# Shaping a minibinder against a DoxX family protein

The surface covered by this minibinder is a largely hydrophobic stretch of helices and loops on a DoxX family protein from Actinomycetota. Leucine, valine and alanine make up much of it, alongside several aromatic rings and a lysine.

Target sequence: MNARDLTWQLPLRLTAGTYIVDSGLHKWNPDEETAKQLHGFAAGTYPFLGAVPPVTFSKALAAGETLLGAALLVPAVPARLAGLGLLGFGAGLLGLYAKTPGMRRPGTPFPTQDGVSLAKDSWLVAIGAALVLGDRR

Starting binder, 91 residues: SFPEKMERNFKKALKYLEKMSDKEFEKLVEEGGEKVAEFFGGSEEMKEIMKFILRKAKEDGDIEAIALVIAAAWDLFEDVLEELDAEEAAQ

Computed backbone of the complex, before any changes:
């Protein structure tokens, strides 16, 4: 990462990267009630997850988030590639937002109180897109 | 659909993992780490992070967690799994 890259990439990669790493590290040893809630939410969209224990699902999510957060924080990872990973992650979360009942106010794309967290993953998609498009220059 | 693709890949990954020896799993760790590094521009840091994740989950006995990770990154792991399976059949 050169000095020019520091001016535009640093705020995006540091903020998203540290948040996602912290989120992932907390999922390795989850509170059981939180793991059940996340699992129930995901299983509503991916029914096969019903055969997977909630803590096991939390650890898989932890692994993915730790890896993605690291890709954002490791300077040797090109912004385009970290951005592509973030786009994929954010798109998956927005897919859950779109398919999960109770997340959206009726007749709109905007969230209920329960959906606010997932709706904000649109910001991760935007950051991912910025990293991809900015690196093309 | 994407949920059906994820389920299919999860079941395939789990089937491979359930029959793997410890030796074959270490090959998966090394080659899987290399694939992740290649995806992230050849980063040795990303290679070592992926290897750590795979070993941690194996030590914890969380084979289903590993299968979910592989299913989510199926394009990176498919060839590695197929090669390991072919090597086992040849022995």

Nothing here was measured: all structures and effects on binding are computed predictions. Each variant is made from, and compared with, the best design so far, called the parent.

## P3E

The P3E mutation is predicted to compromise affinity for the target. In binder helix 1, P3 rests against target Y46. Glutamate keeps that contact, although binder D62 stops packing against target K59. A compact, nonpolar proline may suit the tyrosine ring better than a flexible, charged side chain. P3 stays.

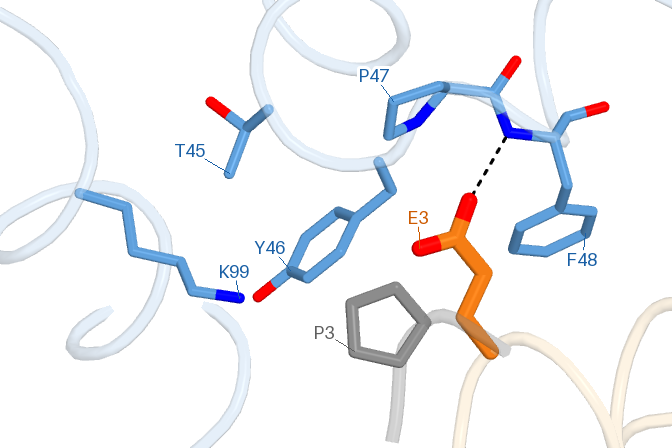
P3E near target Y46 and F48, with the old side chain in gray, the new one in orange and target residues in blue. These views use one predicted model apiece and draw its polar contacts as dashes; only those that persist from model to model count as bonds in the text.

## E7Q

Compared with the parent, E7Q is predicted to be far worse. E7, in binder helix 1, lies against target F48, whereas the glutamine variant cannot be placed reliably on the target. Because the two side chains are nearly the same size, the lost charge is a plausible cause.

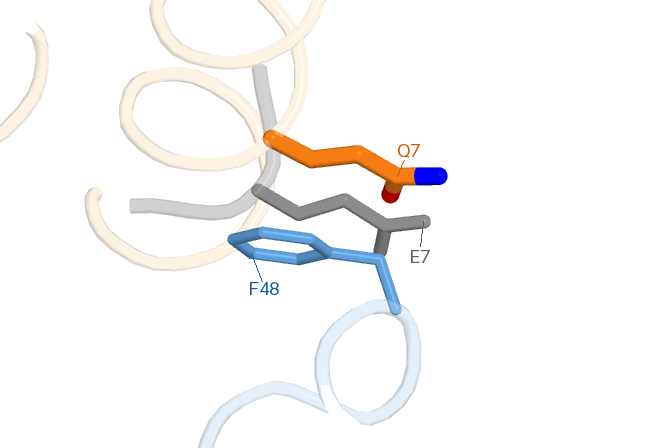
E7Q beside target F48.

## I49T

With I49T, the binder is expected to grip the target better. Isoleucine in binder helix 3 only grazes target L67 and A70, while threonine settles against both. Elsewhere, binder I53 loses contact with target W28. Threonine keeps the branched shape but is smaller, which may let the helix seat more closely. I49T is carried forward.

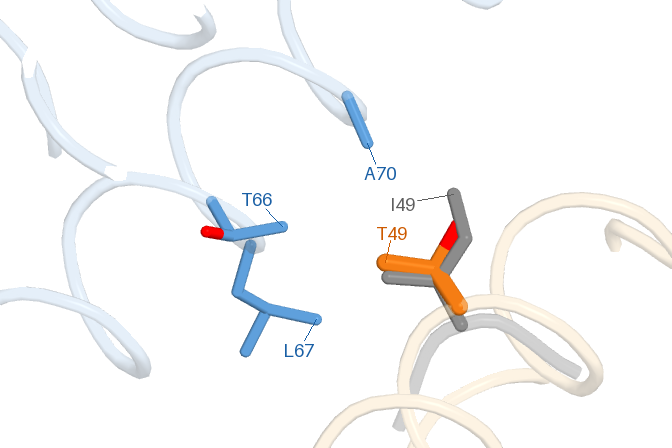
I49T with target T66, L67 and A70.

## L68Q

The L68Q variant is modelled as binding far more loosely than the parent. L68, in binder helix 4, nestles among target F48, L49, F57 and A60; with glutamine, no dependable complex emerges. Burying an amide among side chains that offer no hydrogen bonds is probably costly.

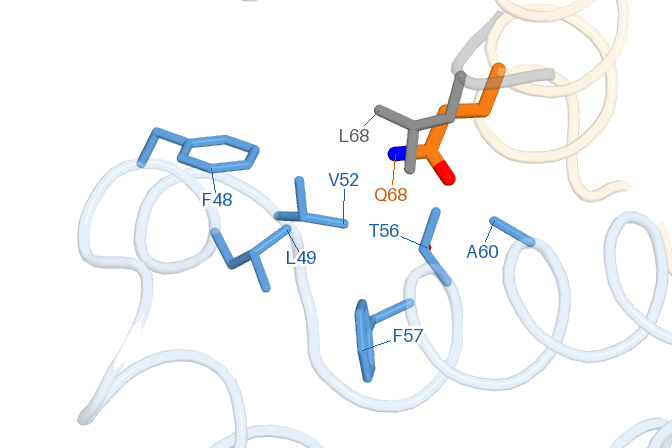
L68Q among target F48, L49, F57 and A60.

## M46L

The M46L mutation severely compromises predicted affinity. M46, in binder helix 3, contacts target L67, A70, A71, V74 and V77, and leucine reaches the same residues. Binder M50 loses target L67, while binder F40 gains target L81 and binder I53 regains target W28. These exchanges do not explain so large a decline, though branched leucine may fit less comfortably than flexible methionine.

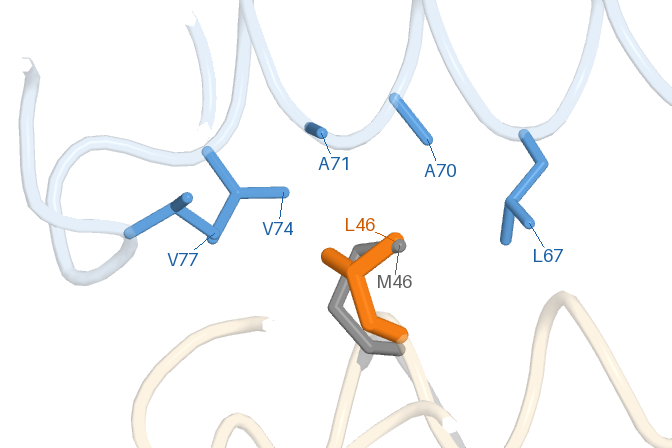
M46L facing target L67, A70, A71, V74 and V77.

## M46W

Against the parent, M46W is computed to be much worse. Methionine fits the patch around target A70 and A71, but the tryptophan variant finds no convincing binding position. Its rigid double ring is probably too bulky for that space.

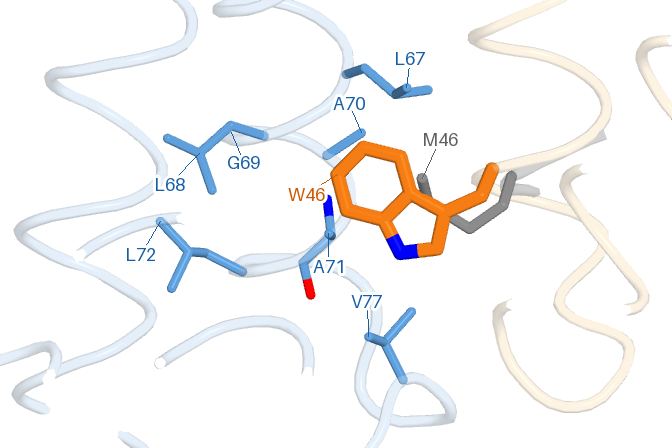
M46W laid onto the parent's pose, near target L67, A70, A71 and V77.

## K56M

With K56M, the predicted grip on the target is about the same. From binder helix 3, either side chain leans on target W28, suggesting that this contact relies on lysine's hydrocarbon stem more than its charge. The parent keeps K56.

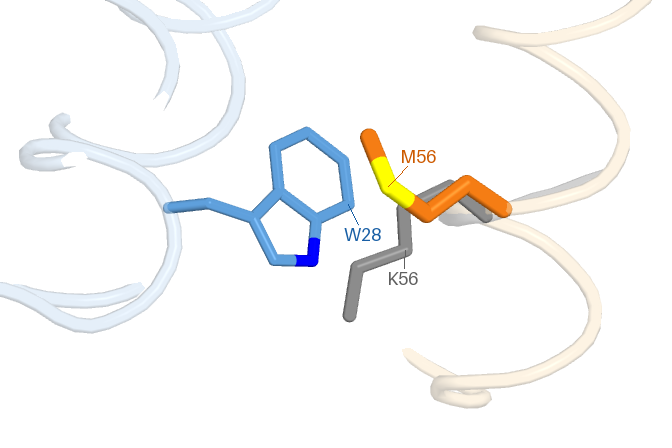
K56M beside target W28.

## A73I

The A73I variant is expected to bind on par with the parent. Neither residue at this position in binder helix 4 makes lasting contact with the target, so the added hydrophobic bulk apparently has nothing to engage. Binder F40 loses its contact with target L67 at no evident cost. The change is not kept.

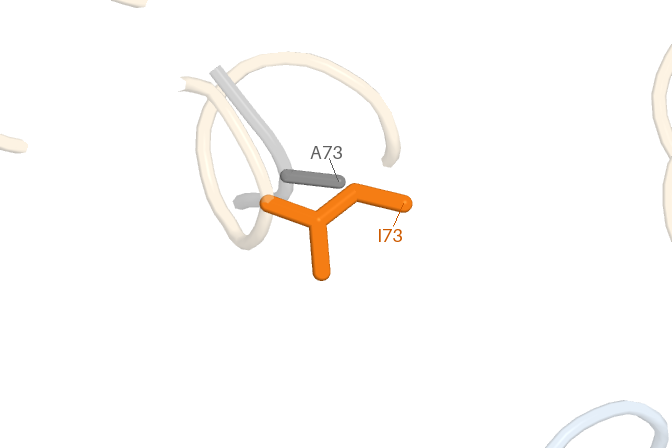
A73I, with no target residue close enough to be drawn.

## M46K

The M46K mutation is predicted to cut affinity sharply. Where binder M46 sits among target L67, A70, A71, V74 and V77, lysine leaves the binder's placement uncertain. Lysine is also long and unbranched, but it would bring a charge into a nonpolar patch. Together with leucine and tryptophan, it suggests that this site selects for both shape and hydrophobicity.

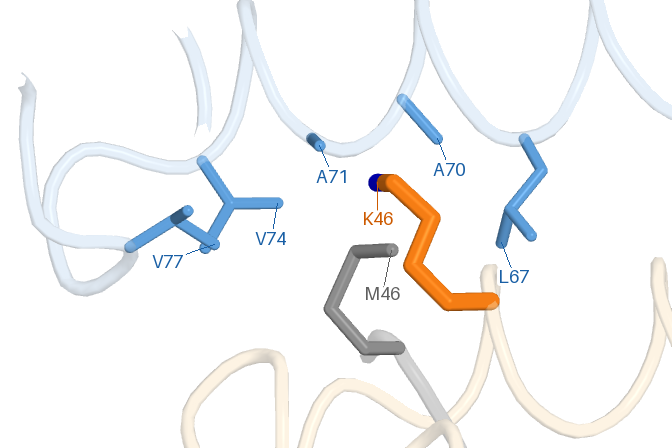
M46K with target L67, A70, A71, V74 and V77.

## F40L

Relative to the parent, F40L is predicted to be better. F40, in binder helix 2, presses against target L67, A71 and V77, whereas leucine only brushes target L67, A76, V77, P78 and L81. Binder A65 takes over from binder D62 in packing against target K59, and binder L68 loses target F57.

Lighter contact does not itself explain the gain; removing the ring may let the binder settle more favorably elsewhere. F40L joins I49T in the parent.

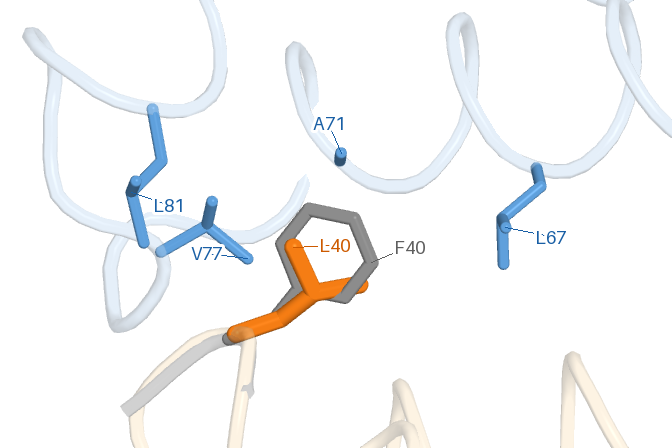
F40L near target L67, A71, V77 and L81.

## E7Y

With E7Y, the modelled grip on the target is far worse. Binder E7 touches target F48, and although tyrosine could in principle stack on that ring, the variant yields no trustworthy arrangement. Added bulk, lost charge or both may be responsible.

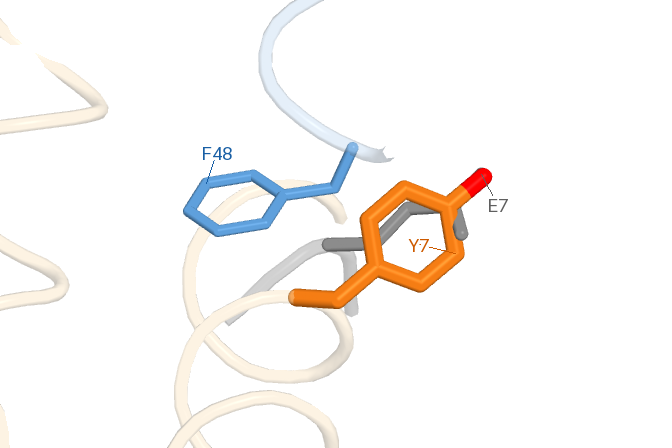
E7Y beside target F48.

## I53M

The I53M variant is predicted to bind much more loosely than the parent. I53, in binder helix 3, covers target A63, T66 and L67; with methionine, the complex is no longer well defined. Both residues are hydrophobic, so isoleucine's compact, branched shape probably matters.

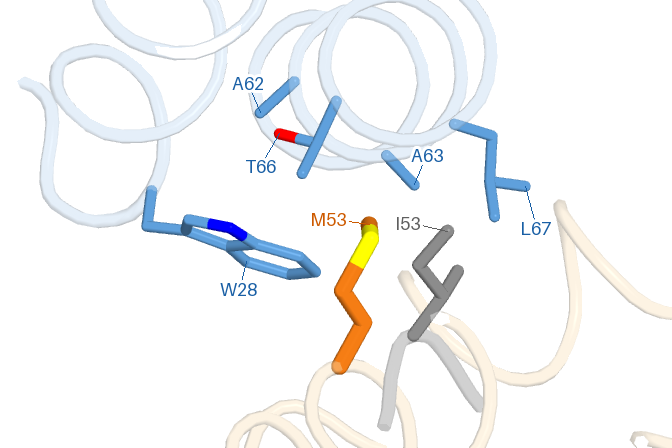
I53M with target W28, A63, T66 and L67.

## F10Y

The F10Y mutation is expected to spare affinity. F10, in binder helix 1, meets target F48 and V52, while tyrosine retains only the F48 contact. Keeping the two rings together appears sufficient, but the hydroxyl brings no clear benefit, and F10 stays.

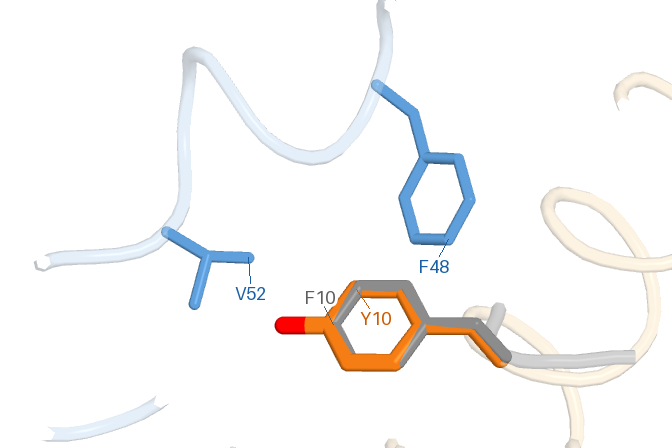
F10Y beside target F48 and V52.

## I53F

Compared with the parent, I53F is computed to be worse. Phenylalanine keeps target A63 and T66 but trades target L67 for W28. Binder D60 gains a hydrogen bond to target W28, and packing returns between binder D62 and target K59 and between binder L68 and target F57.

In exchange, binder V36 loses target L67, binder T49 loses target A70, and binder D62 loses its hydrogen bond to target T56. The larger ring seems to shift the binder away from contacts worth more than the new ones.

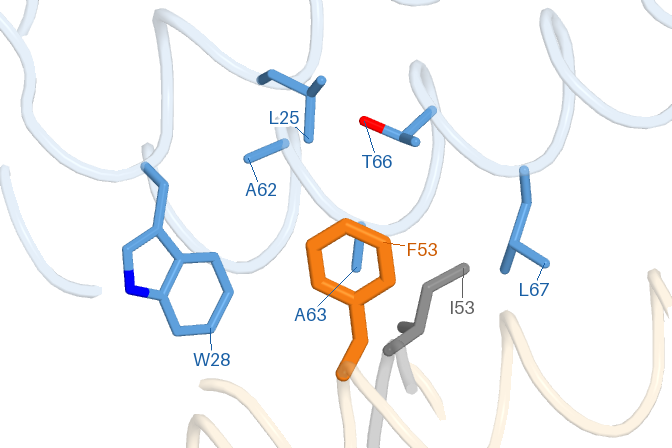
I53F among target W28, A63, T66 and L67.

## D62P

With D62P, the binder is predicted to hold the target far less well. From a binder loop, D62 packs against and hydrogen-bonds to target T56, and forms a salt bridge with target K59. The proline variant has no reliable bound structure. Proline can supply neither polar interaction and also restricts the backbone, and either effect could account for the result.

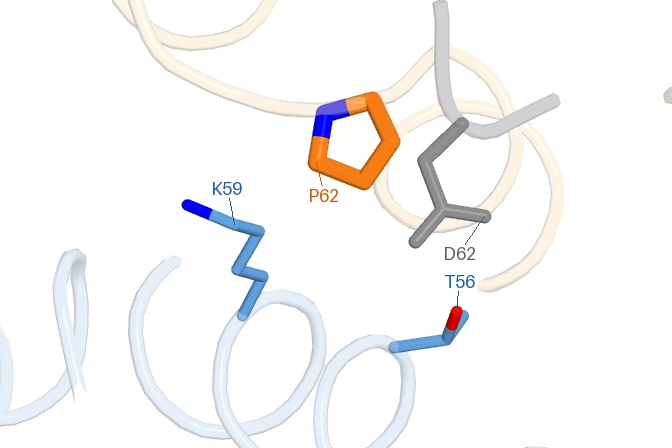
D62P near target T56 and K59.

## E7M

The E7M variant is modelled as a far looser binder than the parent. Glutamate rests against target F48, but methionine only skims target F48 and A51. Neighboring contacts rearrange: binder P3 and M6 lose target Y46, and target F48 gains binder P3 while losing binder F10. Farther away, binder I53 picks up target W28 and binder L68 picks up target V52. This pattern suggests that glutamate helps position helix 1.

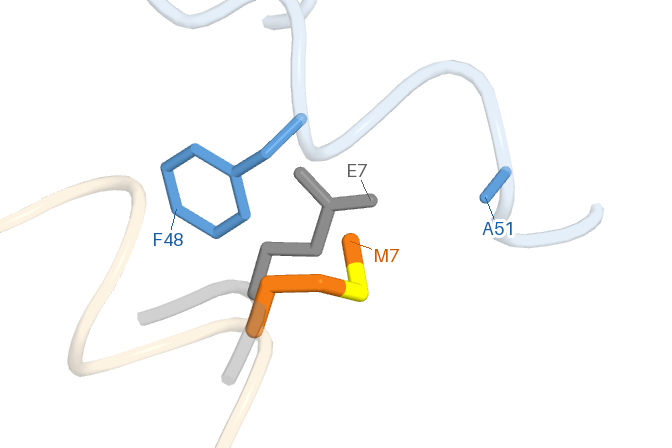
E7M with target F48 and A51.

## E7I

The E7I mutation greatly lowers predicted affinity. The contact between binder E7 and target F48 gives way to a complex too uncertain to interpret. Amide, aromatic and aliphatic replacements all fare badly, pointing to a role for the negative charge, although contact with a phenylalanine does not explain that role.

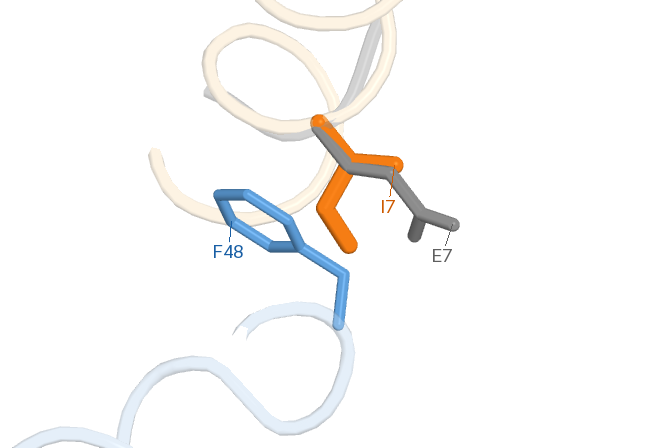
E7I laid onto the parent's pose, beside target F48.

## M46W on the F40L/I49T parent

Against this parent, M46W is again predicted to be far worse. Methionine still occupies the patch from target L67 to V77, and tryptophan again leaves the binder without a credible placement. The smaller residue at binder position 40 apparently does not make room for it.

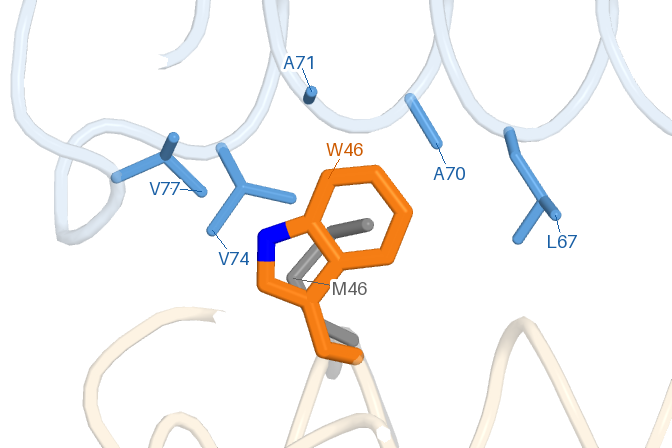
M46W with target L67, A70, A71, V74 and V77.

## The resulting design

The best design carries F40L/I49T. It is predicted to be far better than the starting binder, and its interface is modelled with confidence.

Final sequence: SFPEKMERNFKKALKYLEKMSDKEFEKLVEEGGEKVAEFLGGSEEMKETMKFILRKAKEDGDIEAIALVIAAAWDLFEDVLEELDAEEAAQ

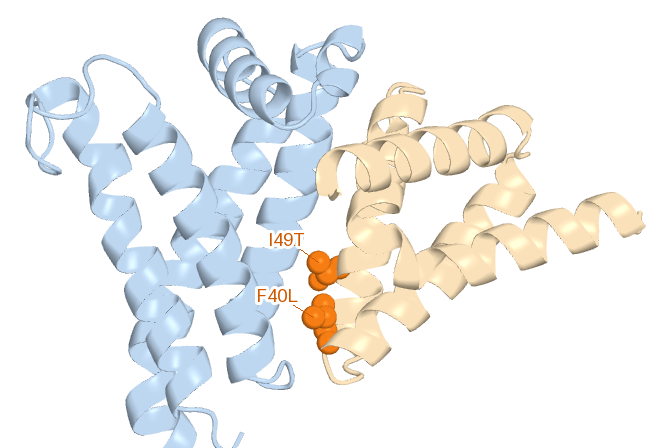
The whole final complex, with the target in pale blue, the binder in pale orange and the F40L/I49T side chains as orange spheres.

## What this target wants from a binder

The predictions favor closely fitted nonpolar side chains: methionine at binder position 46 against target L67, A70, A71, V74 and V77; isoleucine at binder position 53 against target A63, T66 and L67; and leucine at binder position 68 against target F48, L49 and A60. Beside these anchors they favor modest size, with leucine at binder position 40 and threonine at 49.

Around target Y46 and F48, they favor binder P3, E7 and an aromatic ring at position 10. Target T56 and K59 suit an acidic partner, supplied by binder D62, with binder D60 also pairing with the lysine. Binder position 56 accepts lysine or methionine against target W28, and binder position 73 accepts alanine or isoleucine.

The predictions argue against large rings at binder positions 46 and 53, charge at 46, a polar amide at 68, proline at 62 and loss of the glutamate at 7. Even conservative hydrophobic swaps at 46 and 53 are disfavored, so a side chain there should match the target's shape as well as its chemistry.